A Nanobody Against a Nitrite Reductase Small Subunit

Our target was the small subunit of assimilatory nitrite reductase (NAD(P)H) from Pseudomonadota.

The target sequence: MKDWTAVCSLDELPRLGARRVARARGMPVALFRTGDDRVFALLDRCPHKGGPLSQGIVYGDGVACPLHNQTISLADGHARAPDEGCTPTFACKLEDGRVWLDAEELAAKALDLQAPVAGPCAKAQA

The starting nanobody, numbered sequentially rather than by an antibody scheme: QVQLVESGGGSVQAGGSLRLSCAASGNTSILYTMGWFRQAPGKEREGVAALRIRDGSTYYADSVKGRFTVSLDNAKNTVYLQMNSLKPEDTALYYCAAKRVYIEGTELRAEFYNYWGQGTQVTVSA

Modelled complex:
């Protein structure tokens, strides 16, 4: 059974924008809302120099990194070609007007990403 | 799991003071924010005070600013609420709560707290 934690209401998440979600361990999670009210969550770190994706420009299904204007796909965290790199994603859902994050991922996912993470993305293993 | 146990409630005359305690146990390393909420009969539960564990930042409802102080003893995993200059309208069941994330503006929003104590009664007589 997946353990979900409510983090904010949809109304508190700006359309075509983001909110930063701090957690006890690890870097913050950036929570995004698209123009058509889909929600996505990525580690709040651009794959190149670690700029905060929560301060990037959201358009379509992506966010442009504030430091180097690279676009990262919100659905999978991958930089769009010709750029390389990826940012970890966090499971996220909209239910009952509230945005929920996976509590196990908040506790355990991407805790050790202290160094630059640019480079080719690898597929998730099973 | 996280368990929260409140103590320190009781009866006091207006103008008096009480100190509430909330001892946290279990997997407390996942917690980011602890808070105090209260519910008077016939009213909705309202946020009173909150504290970020990481840096000790505090937040207060306007109705208690200058009278109540929230603090943390990290060694005991215990949060305190010092209530001074108590008024009859402070009469309520007081709850300790905790959550694993922090988003600006949600500090006193009960719907985003994951763990709750059983409550301790505070009664302030005229």
């Amino acid at each position: 059974m997946k353990d979900w934690t409510a983090v904010c209401s949809l109304d508190e998440l700006p359309r075509l924008g983001a909110r930063r979600v701090a957690r006890a361990r690890g870097m913050p999670v950036a929570l995004f809302r698209t123009g058509d009210d889909r929600v996505f969550a990525l580690l709040d770190r651009c794959p190149h120099k670690g700029g905060p994706l929560s301060q990037g420009i959201v358009y379509g299904d992506g966010v442009a990194c504030p430091l180097h204007n690279q676009t990262i796909s919100l659905a999978d965290g991958h930089a769009r070609a010709p750029d390389e790199g990826c940012t970890p994603t966090f499971a996220c859902k909209l239910e009952d007007g509230r945005v929920w994050l996976d509590a196990e991922e908040l506790a355990a996912k991407a805790l050790d990403l202290q160094a630059p993470v640019a480079g080719p993305c690898a597929k998730a293993q099973a | 799991q996280v368990q929260l146990v409140e103590s320190g409630g009781g009866s006091v005359q207006a103008g008096g003071s009480l100190r509430l305690s909330c001892a946290a146990s279990g997997n407390t390393s996942i917690l980011y924010t602890m808070g105090w909420f209260r519910q008077a009969p016939g009213k909705e539960r309202e946020g009173v005070a909150a504290l970020r564990i990481r840096d000790g930042s505090t937040y207060y409802a306007d109705s208690v600013k200058g009278r109540f102080t929230v603090s943390l003893d990290n060694a005991k995993n215990t949060v305190y609420l010092q209530m001074n200059s108590l008024k009859p309208e402070d009469t309520a069941l007081y709850y300790c709560a905790a959550k694993r994330v922090y988003i600006e503006g949600t500090e006193l929003r009960a719907e985003f707290y994951n763990y709750w104590g059983q409550g301790t009664q505070v009664t302030v007589s005229a």

Every structure and every rise or fall in binding was predicted by computation, and none was confirmed by measurement.

In the first trial we had Y102I/E104D, in the binder's CDR3 loop, and the model expected binding to fall. Y102 had made a backbone-to-backbone hydrogen bond with the target's A22, and the backbone of E104 had bonded to the target's R19. Both bonds survived, as backbone bonds can when side chains change, and the binder's V101 even gained a contact with the target's R23. So the contacts did not explain the loss, and the starting design remained the current lead.

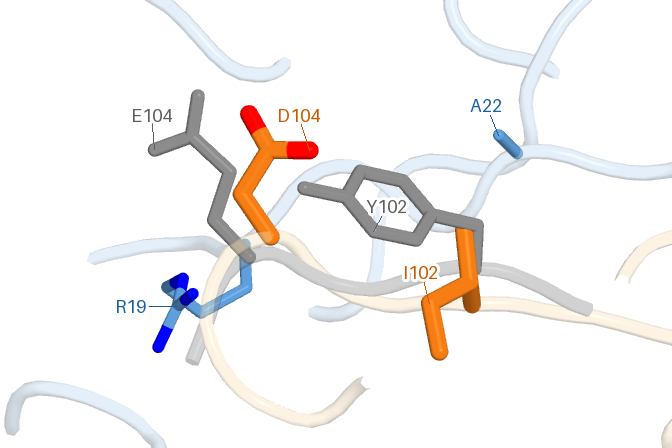
Y102I/E104D beside target R19 and A22, with old side chains in gray, new ones in orange and target residues in blue. These views use one predicted model apiece and draw its polar contacts as dashes; the discussion ignores those that don't recur across predictions.

Carrying I103G/R109D, also in CDR3, the binder formed a predicted interaction far weaker than that of the current lead. I103 had rested against the target's V7, C8 and V21, and R109 had made a salt bridge with the target's E12. Afterward, the binder could not be placed with confidence. Glycine has no side chain to cover that greasy strand surface, which may have mattered, but the two swaps came together and both were dropped.

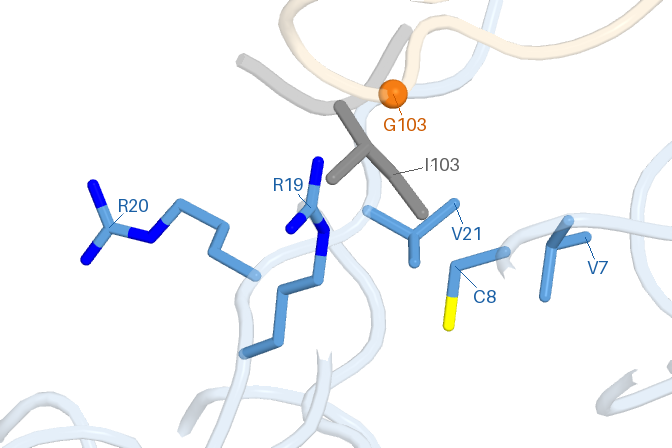
I103G near target V7, C8, R19, R20 and V21.

What I103L/T106S did, basically, was boost predicted binding. Leucine kept the contact with the target's C8 and traded V7 and V21 for R19, while the binder's V101 also let go of V7. Nearby in CDR3, T106 had only grazed the target's V7 and E12, and serine made no lasting contact. Perhaps leucine, just as hydrophobic but branched farther out, fitted better, though we could not separate it from the serine. The pair became part of the current lead.

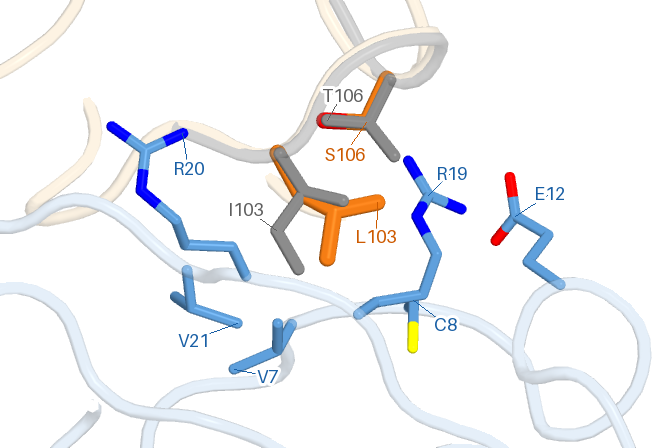
I103L/T106S with target V7, C8, E12, R19, R20 and V21.

With Y32L, over in CDR1, the modelled association seemed to deteriorate. Leucine lay against the same target loop as tyrosine had, A22, R23 and A24, and contacts appeared from the binder's R100 to T5 and from its L103 to V21. Those gains hardly explained a loss. One possibility was that a broad aromatic ring covered this loop better. We kept Y32.

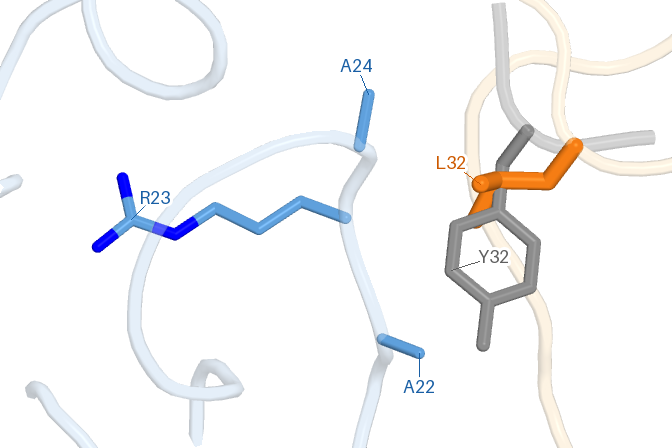
Y32L at target A22, R23 and A24.

Next came V101T/E104D in CDR3, which you can think of as a predicted downgrade to binding. V101 had touched the target's V21 and L106, whereas threonine touched V7 and V21. D104 kept the backbone bond to R19. Threonine is shaped like valine but brings a hydroxyl, which may have been unwelcome among hydrophobic neighbors. But E104D had now appeared in two losing pairs, so it could also have been responsible. Neither swap stayed.

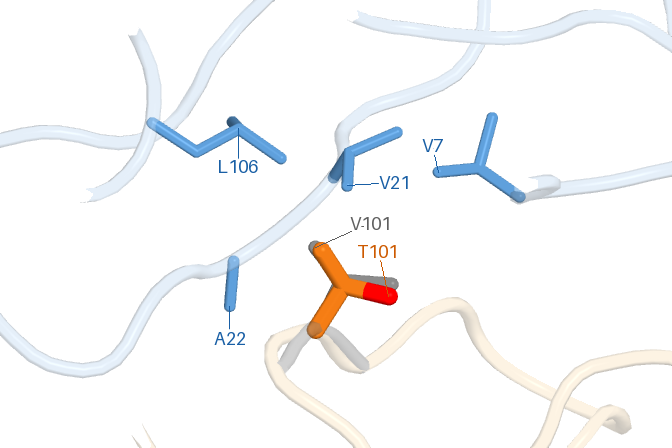
V101T among target V7, V21, A22 and L106.

Of the two, the current lead and its Y102D variant, the better predicted binder was the current lead. The backbone bond to the target's A22 persisted, the binder's L103 picked up V21, and the backbone of its E111 bonded to R98. Because this swap came alone, we could say that the side chain at 102 mattered even with the backbone bond intact, although the contacts did not say why.

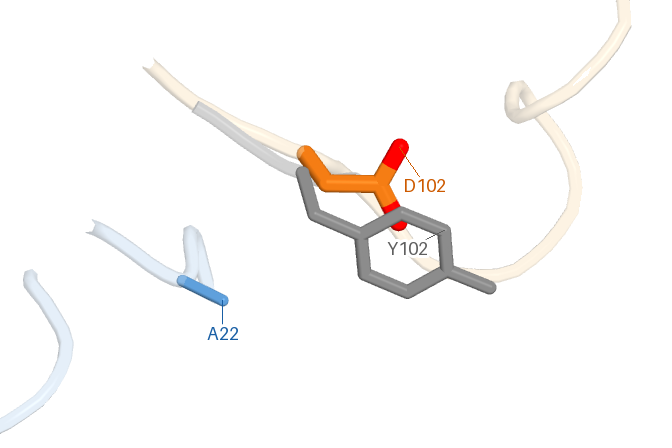
Y102D next to target A22.

For Y32W/Y102N, the model expected binding to hold. Tryptophan kept the target's A22 and R23 but lost A24, and asparagine preserved the backbone bond to A22. Elsewhere, the binder's R100 reached T5 and its V101 reached V7 and R23, while its N114 lost a hydrogen bond to T5. The tie was consistent with an aromatic ring suiting position 32, and it showed that Y102 was replaceable in this pairing, though one swap might have offset the other. The current lead stood.

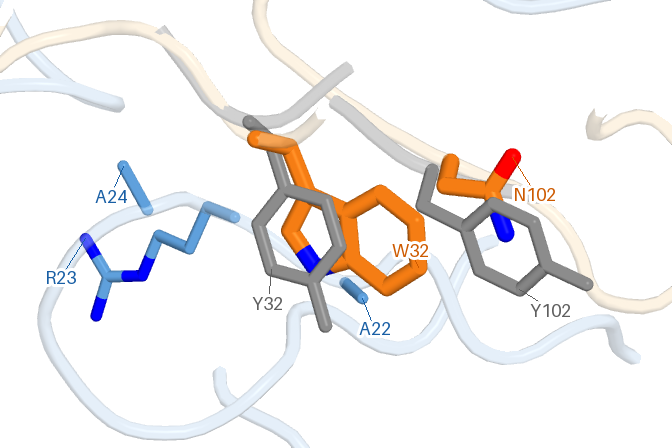
Y32W/Y102N along target A22, R23 and A24.

Carrying L103Q/F112Y, both in CDR3, the binder made a weaker predicted interaction than the current lead did. Glutamine touched only the target's V7, where leucine had met C8 and R19. F112 had spread across the target's A6, V7, C8, S9 and R98. Tyrosine kept A6 through C8, lost R98, and made hydrogen bonds to E12 and the backbone of S9, while the binder's N114 lost its bond to T5. Polar groups must shed water to enter an interface, and the new bonds may not have repaid that cost or the lost packing. We left both swaps behind.

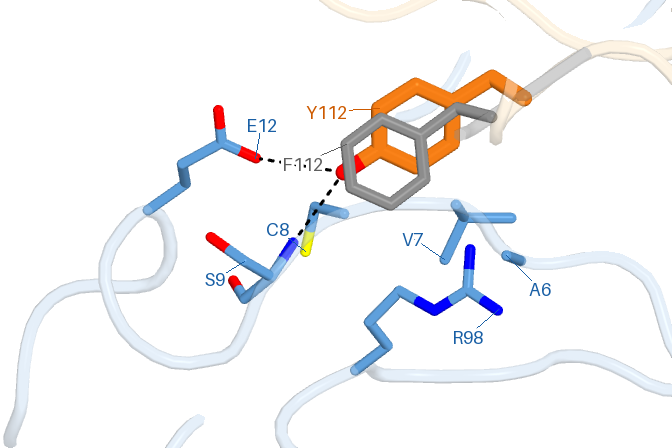
F112Y with target A6, V7, C8, S9, E12 and R98.

What the CDR3 triple E107Q/E111I/N114D did was improve predicted binding. Position 107 had no stable contact before or after, and isoleucine at 111 merely brushed the target's A6 and R98, as glutamate had. D114 kept the hydrogen bond to T5, where a charged acceptor might have served better than an amide. The binder's L103 gained V7, but its R100 lost a bond to the backbone of the target's A103, and its V101 lost L106. These mixed changes singled out no cause, and all three swaps went into the current lead.

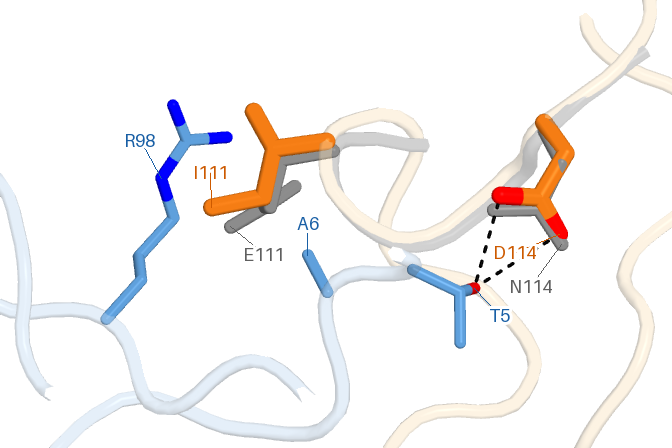
N114D and E111I near target T5, A6 and R98.

With R109E, the modelled association seemed to improve. That deserves a pause, because a salt bridge with the target's E12 gave way to two negative charges close together. Meanwhile, the binder's L103 exchanged V7 for V21, and its I111 settled against R98. Exposed salt bridges are often worth little, and the loop may have seated better without this one, but the contact at 109 did not itself explain the gain. It also cautioned us against blaming the earlier I103G/R109D result on charge alone. E109 joined the current lead.

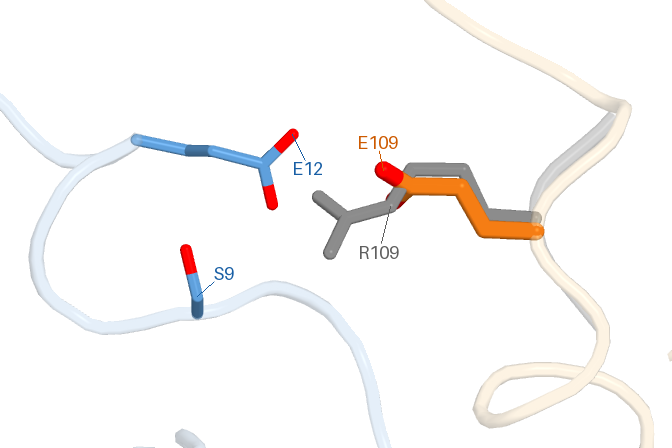
R109E beside target S9 and E12.

Then we had R54G/K99R, in CDR2 and CDR3 respectively, which amounted to a neutral change for predicted binding. Neither R54 nor its glycine replacement held a steady contact with the target. K99 had held none either, but arginine, with its longer reach and several hydrogen bond donors, bonded to the backbone of the target's A6 and V7. The binder's L103 gained V7, and its Y102 stopped leaning on A22. The current lead was unchanged.

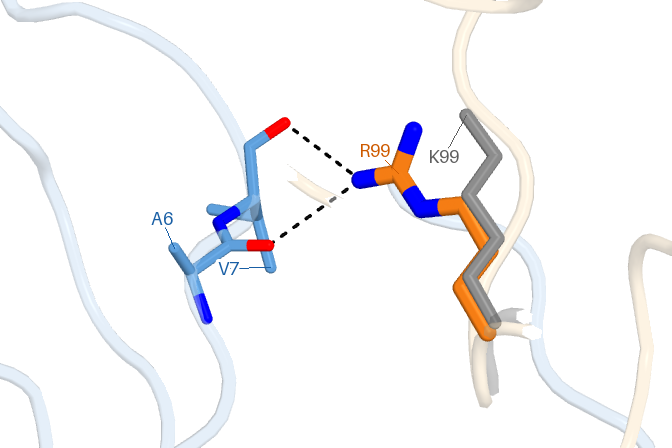
K99R with target A6 and V7.

Between the current lead and the variant with R54G alone, the better predicted binder was the current lead, by a wide margin. Position 54 again showed no steady contact, and the only change was that the binder's L103 gained V7, so the contacts offered no explanation. Glycine may have made CDR2 too flexible. Set beside the previous trial, this suggested that K99R had been compensating for a costly swap. R54 stayed.

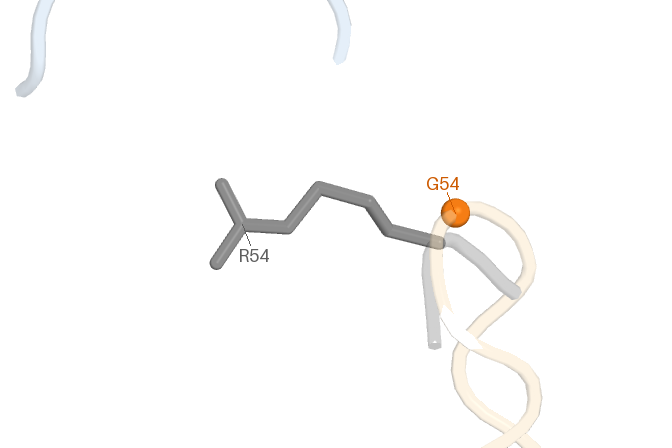
R54G, with no target residue close enough to be drawn.

For V101M/L103E, the model expected binding to fall steeply. V101 had sat against the target's V21, and L103 against C8, R19 and V21, but the variant had no reliable bound arrangement. Methionine may have crowded the site, or glutamate may have put a charge on a largely hydrophobic surface. The latter fitted the losses with glycine and glutamine at 103, though each of those also came with a second swap. We kept V101 and L103.

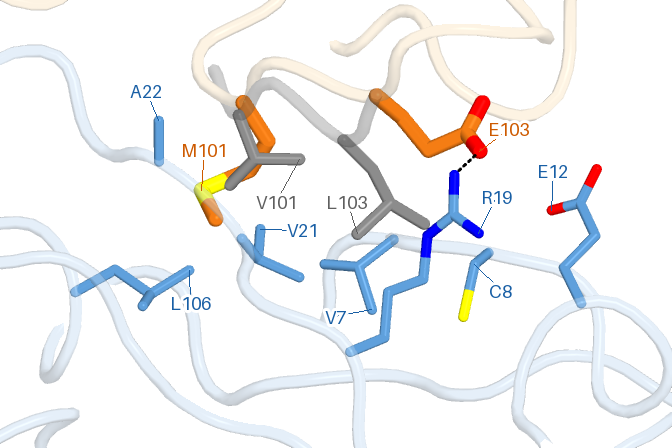
V101M/L103E with target V7, C8, E12, R19, V21, A22 and L106.

Carrying T33V/K99R, the binder formed a stronger predicted interaction than the current lead did. Position 33, in CDR1, stayed out of steady contact as either threonine or valine. R99 bonded to the backbone of the target's V7, which lysine had not done, and the binder's L103 gained V7. Since K99R had already helped in the presence of G54, it was the likelier contributor, though valine may have played a part. This variant became the current lead.

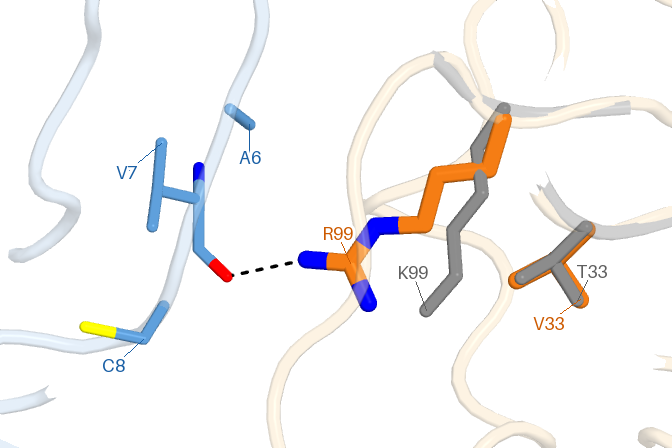
K99R and T33V, shown with target A6, V7 and C8.

What Y32P/Y102T did was reduce predicted binding. Proline touched only the target's A24, giving up A22 and R23. Threonine kept the backbone bond to A22 but lost the packing that Y102 had made there, and the binder's V101 gained V7 and L106. Removing both rings probably left this target loop less well covered, and proline may also have bent CDR1. Neither swap was kept.

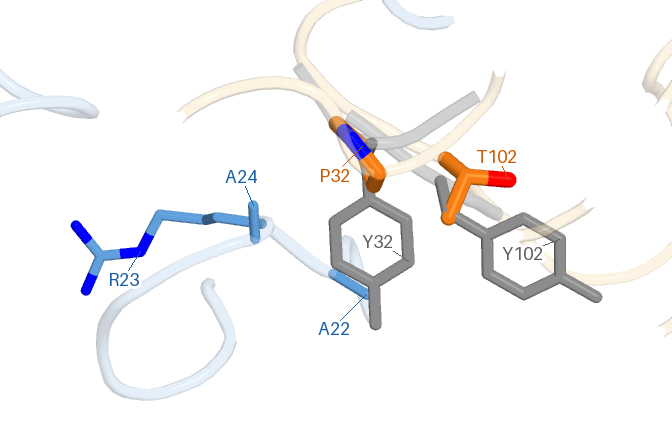
Y32P/Y102T at target A22, R23 and A24.

That left us with the best design overall, carrying T33V/K99R/I103L/T106S/E107Q/R109E/E111I/N114D. It was predicted to bind far better than the start, with a confidently modelled interface.

Its sequence: QVQLVESGGGSVQAGGSLRLSCAASGNTSILYVMGWFRQAPGKEREGVAALRIRDGSTYYADSVKGRFTVSLDNAKNTVYLQMNSLKPEDTALYYCAARRVYLEGSQLEAIFYDYWGQGTQVTVSA

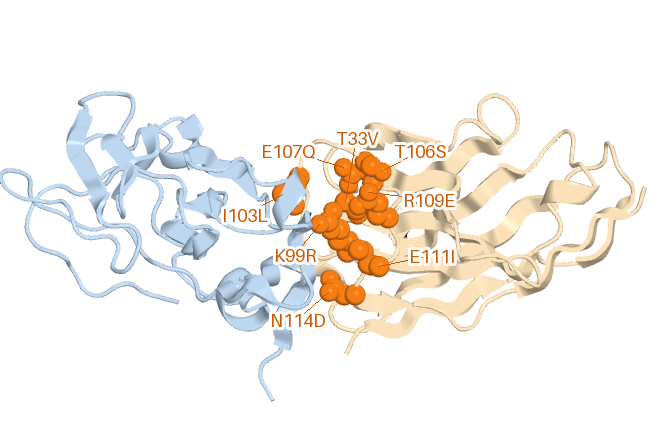
The whole final complex, with the target in pale blue, the binder in pale orange and side chains that differ from the start as orange spheres.

So what did this target want from a binder? The predictions favored a hydrophobic CDR3 core over its strands: valine at 101 against V21, leucine at 103 against V7, C8, R19 and V21, and phenylalanine at 112 against A6 through C8 and R98. They favored an aromatic ring at 32 over the target's A22 to A24 loop. Backbone bonds from the binder's 102 to A22 and 104 to R19 persisted through swaps, yet tyrosine and glutamate remained the safest choices there.

Around that core, the predictions favored arginine at 99 reaching the backbone of V7, glutamate over arginine at 109, and keeping R54, which bonded to the backbone of A24 in the final model. That model also had the binder's D114 bonded to T5, its R100 in a salt bridge with D3, and the backbone of its I111 bonded to R98. The predictions argued against glycine at 54, leucine at 32 and aspartate at 102, each tested alone. Less directly, from paired swaps, they argued against glycine, polar or charged residues at 103, proline at 32, and replacing V101, E104 or F112 with the alternatives we saw.